# Designing a nanobody against a Geobacteraceae Hpt domain

The surface this nanobody covers is built from helices of an Hpt domain-containing protein from Geobacteraceae. One stretch mixes leucines and isoleucines with acidic side chains, while another presents serines, an alanine and an asparagine beside histidines and basic residues.

Target sequence: MTVDKLAVLERIDNDQELFVEICAIFKHDGPELARKLRDAVDAGQLVVAIRHAHSLKSSAANIGAYELSELARQAELAGNQGDASIISALLPVIDAKLHEVIAELS

Starting nanobody (VHH, 119 residues): EVQLVESGGGLVQPGGSLRLSCAASGFRFALFAMSWVRQAPGKGLEWVATINILGNIKDYVDSVKGRFTISRDNAKKSLYLQMNSLRAEDTAVYYCAKIRRLGPEIDSRGQGTLVTVSS

Modelled complex:
Amino acid sequence: MTVDKLAVLERIDNDQELFVEICAIFKHDGPELARKLRDAVDAGQLVVAIRHAHSLKSSAANIGAYELSELARQAELAGNQGDASIISALLPVIDAKLHEVIAELS
Amino acid sequence: EVQLVESGGGLVQPGGSLRLSCAASGFRFALFAMSWVRQAPGKGLEWVATINILGNIKDYVDSVKGRFTISRDNAKKSLYLQMNSLRAEDTAVYYCAKIRRLGPEIDSRGQGTLVTVSS
């Protein structure tokens, strides 16, 4: 499931306007976080990459994109273990899932 | 104007518990991740815990895992930290912090509440 909208709505008491706002925020911030993650990895800035992976994990969970959130969690964990090559391998998978999520929110 | 007001600190014996609260105003609380950070005497700020908007992602520094629980109530615009099994090393001023949208950096924090764990 790309986006679990029902799970999110249940947690916010079916506040449709809040859900629309959270989704609009992610449509803007999600791609930016993914870009910042990629740029940090390419620049060898592992601490910065970990921070952006963490933010992407959290932001994706806010809109019920749990598969994307899990991928970001794996990137965060790999960064904490010093495994920059694992983060690099995850980037194309993260980008693909992000595009799926954005399409479903559109 | 962003306002974050921490409360619930105090003096407690090792092994004891405290519940910290943070009242938030001046921003759309429900749209921001929130953190607790702390500063022990003579030391820098240490990140303690973070909670996402929905409260379904909670992250903790290793030294407090299993002992502290972060939570939020978006309707009351409030952030909480339940602290159990307190140790002397937990002595610090605890701050409620608003997190930037595009990063984990602190955007704003309150004045703090002092927690002292001592025999």

Numbering is sequential along each chain and follows no antibody scheme. All structures and outcomes here are computer predictions, reflecting a model's assessment of the interface rather than any measurement.

At the start, the binder's CDR1 loop lies against target L18, E21 and I25. CDR2 gathers around target N62, reaching R11 and K57, and CDR3 meets target I25, D29, L33 and R51. Each step makes substitutions in the binder, starting from the best design so far, and is compared with that design.

## Step 1: L54V

With L54V, computed binding goes up sharply. Leucine rests against target V8, R11 and N62, with a backbone hydrogen bond to R11. Valine keeps that bond, adds another to target N62, and packs against I12 and N62. Binder N52 and G55 also gain hydrogen bonds, suggesting that the shorter side chain lets the whole loop settle. V54 is carried forward.

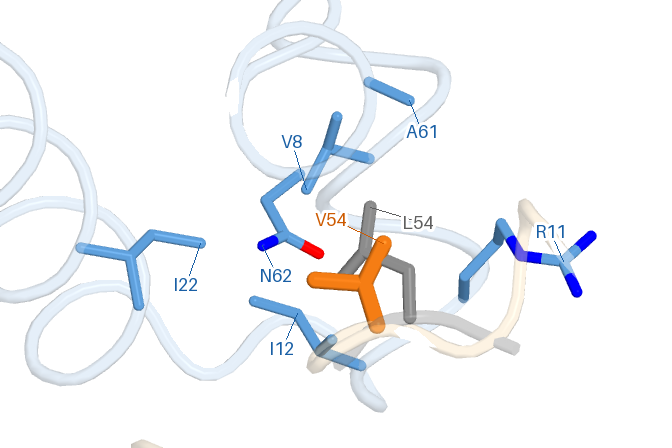
L54V among target V8, R11, I12 and N62, with the old side chain gray, the new one orange and target residues blue. Only one of the repeated predictions is pictured each time, with dashes for its possible hydrogen bonds; the text counts only contacts that most of the models share.

## Step 2: L102Y

L102Y is expected to hurt binding badly. In CDR3, leucine lies across target D29, E32 and L33, whereas tyrosine meets H28 and D29. Losing the nonpolar partner L33 may be part of the cost. L102 stays.

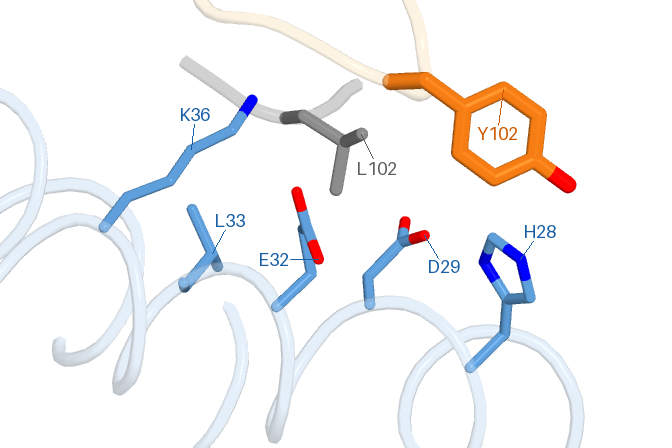
L102Y beside target H28, D29, E32 and L33.

## Step 3: P104L

P104L leaves computed binding about the same. Leucine keeps proline's contact with target R51 and extends to H54. Elsewhere in CDR3, R101 gains packing against target D29 while binder L102 loses target E32, so gains and losses may cancel. The substitution is not adopted here.

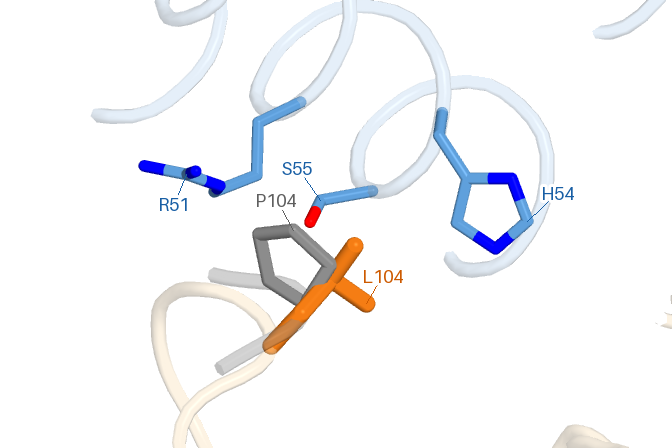
P104L with target R51, H54 and S55.

## Step 4: V54L and P104G

The variant with V54L and P104G is expected to be a much weaker binder. Leucine returns to target V8 without valine's backbone hydrogen bonds, and binder N52 and N56 lose bonds to the target backbone. Glycine gives up target R51. Step 1 makes leucine a likely cause, though glycine may contribute. Neither is kept.

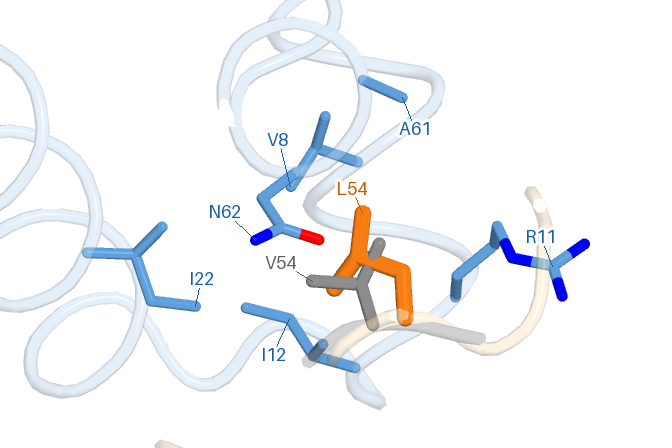
V54L near target V8, R11, I12 and N62.

## Step 5: R28Y

Computed binding goes down with R28Y. This CDR1 arginine forms a salt bridge with target E21. Tyrosine still touches the glutamate but offers no opposite charge, which probably explains the decline. R28 stays.

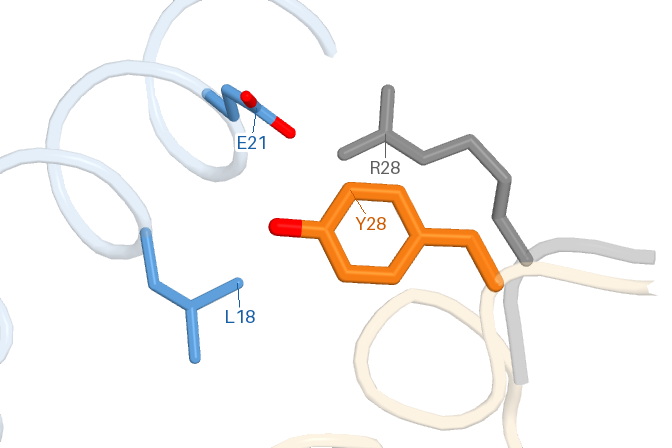
R28Y next to target L18 and E21.

## Step 6: P104Y

P104Y is expected to make little difference. Tyrosine leaves target R51, lies against H54 and S55, and hydrogen-bonds to S58. Meanwhile, binder L31 and L102 lose contact with target I25 and E32, respectively. A new hydrogen bond need not improve the interface as a whole, and the design is unchanged.

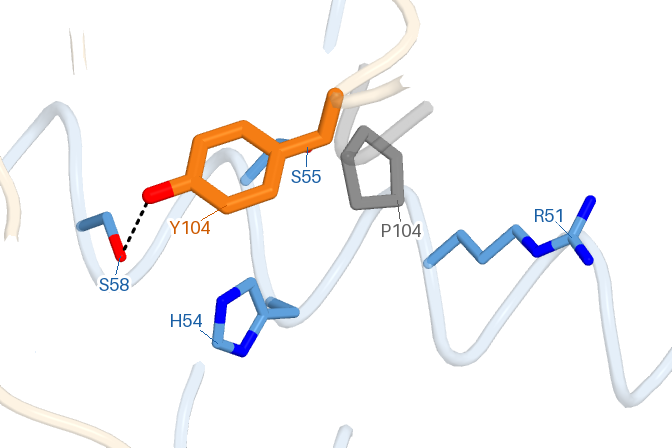
P104Y with target R51, H54, S55 and S58.

## Step 7: I57V, K58I and G103S

Together, I57V, K58I and G103S are expected to help. Binder position 57 shifts its contact from target A61 to S58. Binder position 58 has no lasting partner before or after, and position 103 only grazes target S55 either way. These contacts do not explain the gain, and no substitution can be credited alone. All three are carried forward.

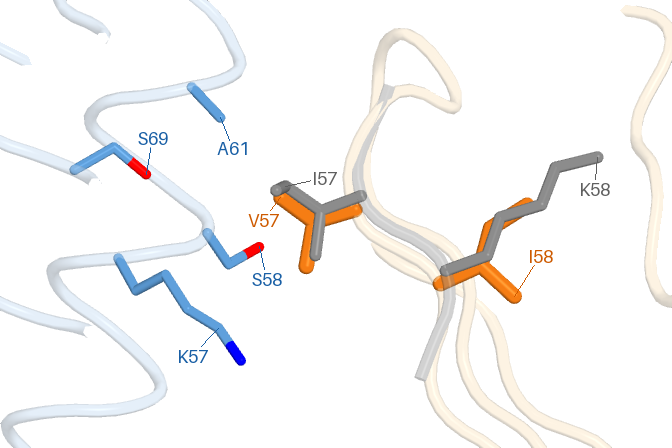
I57V and K58I opposite target K57, S58 and A61.

## Step 8: N52F

N52F sends computed binding down steeply. Asparagine hydrogen-bonds to target N62 and the backbone of target S58. Phenylalanine is bulkier and its ring cannot make those bonds, a plausible reason for the loss, but the variant cannot be placed reliably on the target. N52 stays.

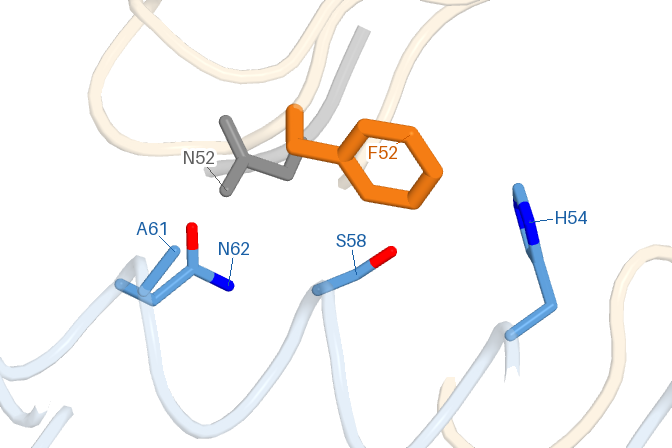
N52F with target H54, S58, A61 and N62.

## Step 9: I53M and P104L

With I53M and P104L, the nanobody is expected to be a stronger binder. Methionine preserves isoleucine's contacts with target I22 and N62 and also reaches I25, while leucine adds target H54 to R51. Since P104L alone is neutral in step 3, the flexible, nonpolar methionine is the likelier contributor, although the surrounding sequence has since changed. Both are carried forward.

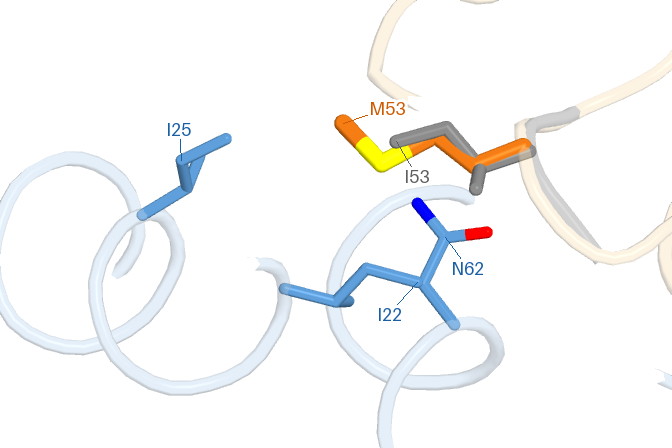
I53M against target I22, I25 and N62.

## Step 10: R28Y and N56F

Combining R28Y with N56F is expected to hurt greatly. The arginine that pairs with target E21 is gone, as is an asparagine that touches target R11 and A61 and hydrogen-bonds to Y66 and the A61 backbone. The new contacts are too uncertain to describe. The drop exceeds that of R28Y alone in step 5, suggesting an added cost from N56F. Neither is kept.

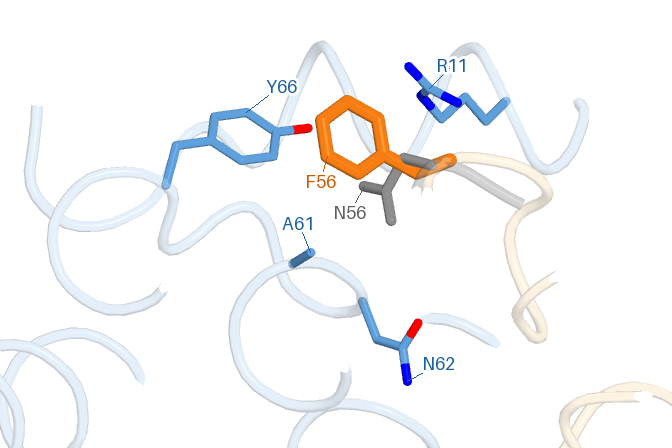
N56F with target R11, A61, N62 and Y66.

## Step 11: N52Q and D59T

After N52Q and D59T, computed binding goes far down. Glutamine touches target S58 but lacks asparagine's hydrogen bonds, perhaps because its amide sits one carbon farther out. Threonine loses aspartate's salt bridge with target K57 and its contact with H54. Binder M53 and G55 also lose backbone bonds. Either substitution could be responsible, and both are dropped.

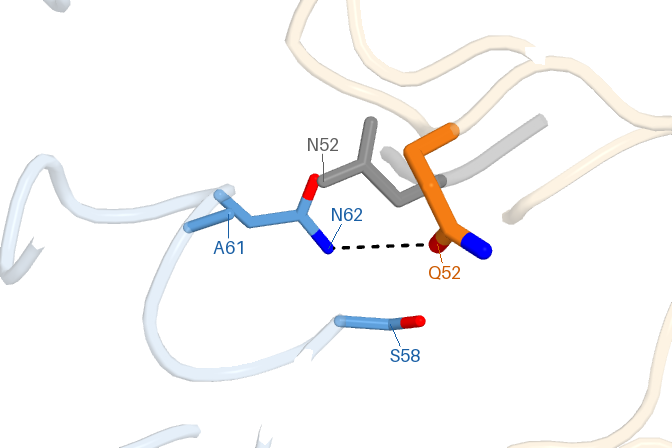
N52Q beside target S58, A61 and N62.

## Step 12: V54K and V57Y

V54K with V57Y is expected to give a far weaker binder. V54 sits against target I12 and N62, and binder V57 against target S58. The variant has no dependable modelled position, so crowding by the larger side chains, or a charge placed near nonpolar surface, is only a possible explanation. Both valines stay.

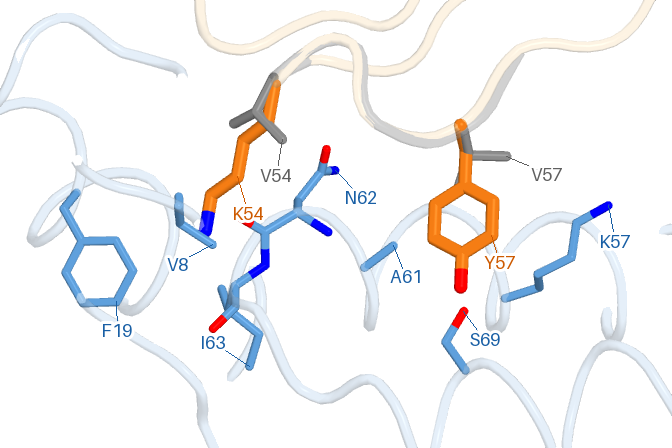
V54K and V57Y, laid onto the earlier design's pose, with target V8, F19, K57, A61 and N62.

## Step 13: R28Y and V57L

R28Y and V57L together bring computed binding down. Tyrosine trades the salt bridge with target E21 for contact with L18, and leucine meets target K57 and A61 instead of S58. R28Y alone causes a similar decline, so V57L may matter little. Neither is kept.

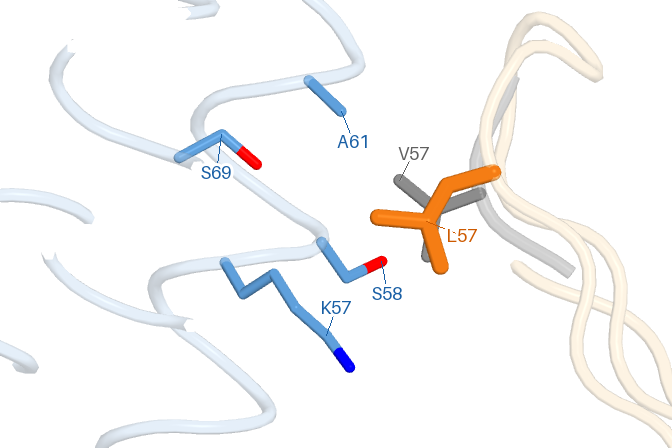
V57L near target K57, S58 and A61.

## Step 14: A30G and G55A

With A30G and G55A, computed binding holds roughly steady. Glycine loosens the contact with target L18, but neighbouring binder L31 picks up target L18, E21 and I22. A55 keeps the backbone bond to target R11, although CDR2 loses polar contacts with target N62, Y66 and K57. These shifts may offset each other, and the pair is not adopted.

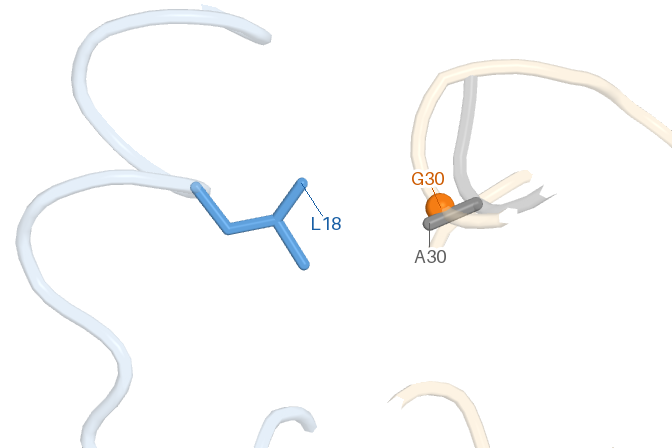
A30G beside target L18.

## Step 15: R28I and S103Y

R28I and S103Y together are expected to hurt severely. Isoleucine loses the salt bridge with target E21 and finds no stable replacement. Tyrosine, where serine only brushes target S55, rests against target K36 and hydrogen-bonds to it, while binder N56 loses its bond to target Y66. The missing charge fits the other results at position 28, but its share is unknown. Both substitutions are dropped.

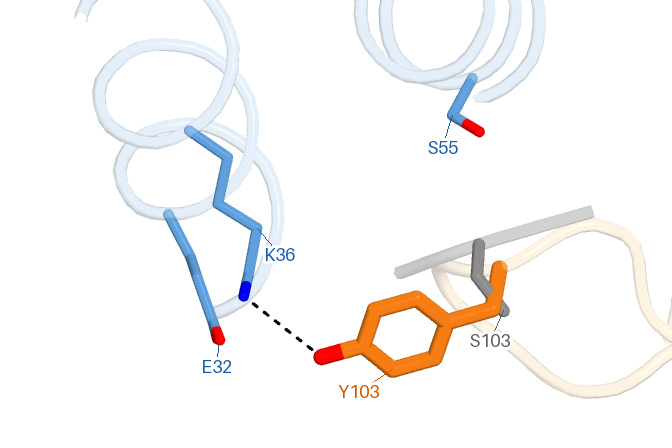
S103Y with target E32, K36 and S55.

## Step 16: D59N, L102K and L104I

The design with D59N, L102K and L104I is expected to be a much weaker binder. Neutral N59 lets go of target K57 and H54. Lysine retains target D29 but loses E32 and L33, and isoleucine leaves target R51 and only skims H54 and S55. Each site loses contacts, so the cost may be shared. None is kept.

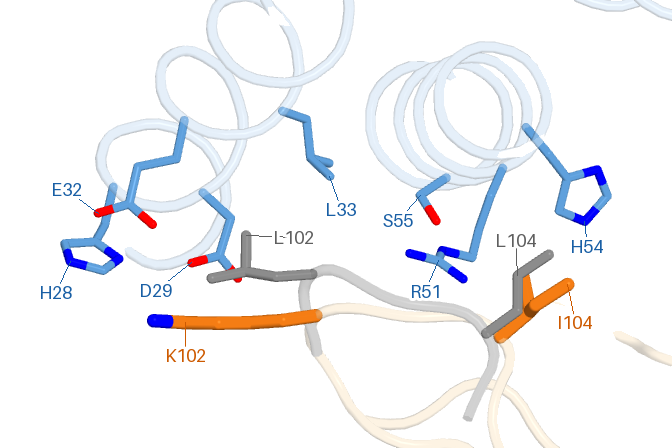
L102K and L104I with target D29, E32, L33, R51 and H54.

## Step 17: G55Y

Computed binding goes down sharply with G55Y. Glycine's backbone hydrogen-bonds to target R11, whereas tyrosine makes only glancing contact with R11 and D13. Binder N52 and M53 lose hydrogen bonds too, suggesting that the large ring unseats CDR2. G55 stays.

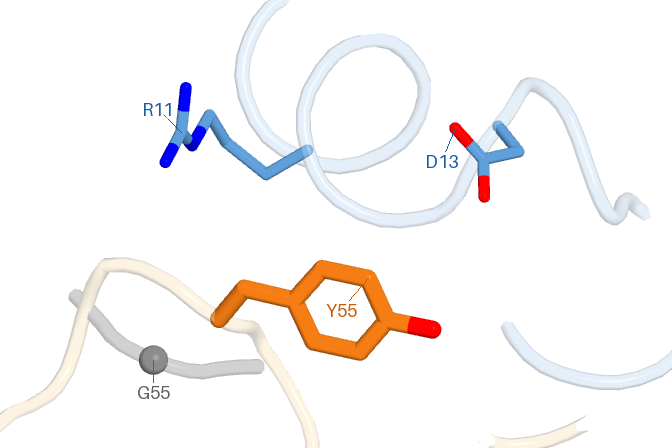
G55Y next to target R11 and D13.

## Step 18: G55S and R101Y

G55S with R101Y is expected to hurt. Serine preserves the backbone bond to target R11, though binder V54 loses its bond to target N62. Tyrosine exchanges arginine's salt bridge with target D29 for contact with target S55, S58 and S59, including a hydrogen bond to S58. The lost charge pair may matter, but neither substitution is tested alone. Both are dropped.

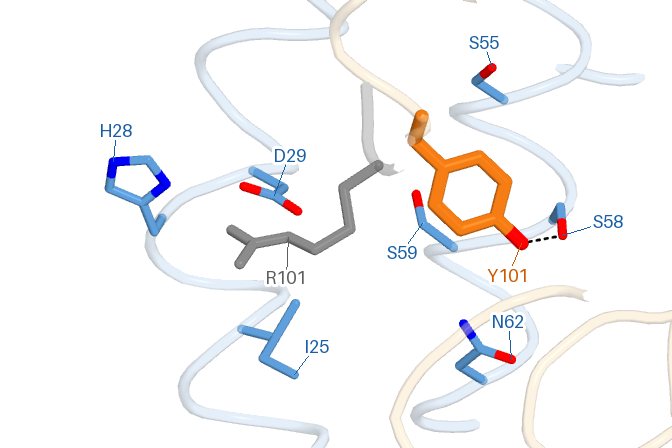
R101Y among target D29, S55, S58 and S59.

## The final design

The best design overall comes from step 9 and carries I53M, L54V, I57V, K58I, G103S and P104L. It is expected to be a much stronger binder than the starting nanobody, and its interface is predicted with confidence.

Final sequence: EVQLVESGGGLVQPGGSLRLSCAASGFRFALFAMSWVRQAPGKGLEWVATINMVGNVIDYVDSVKGRFTISRDNAKKSLYLQMNSLRAEDTAVYYCAKIRRLSLEIDSRGQGTLVTVSS

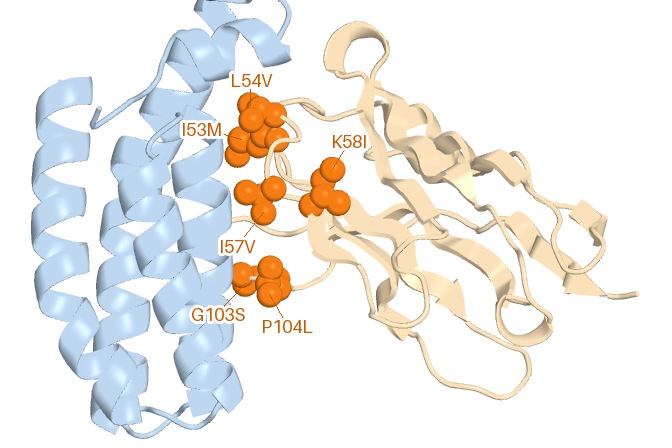
The whole final complex, with the target pale blue, the binder pale orange and side chains that differ from the start as orange spheres.

## What this target wants from a binder

The predictions favor a CDR2 that fits closely around target N62 and hydrogen-bonds through both backbone and side chains. The clearest preference is for compact valine over leucine at binder position 54. Around it, the favored binder has asparagines at 52 and 56 to bond with the target backbone, a small residue at 55, and probably methionine at 53 to reach target I22 and I25. Binder V57, I58 and S103 are supported only as a group.

Beyond this core, the predictions favor complementary charges: binder R28 with target E21, binder D59 with target K57, and binder R101 with target D29. Only the first is tested by a lone substitution. Leucine suits binder position 102, against target L33, while position 104 tolerates proline, leucine or tyrosine.

The changes to avoid, according to these predictions, are aromatic rings at binder positions 52, 55 and 102, longer side chains at 54, and substitutions that remove the paired charges. Extra contacts alone are a poor guide, because a new side chain can gain a partner while its neighbours lose theirs.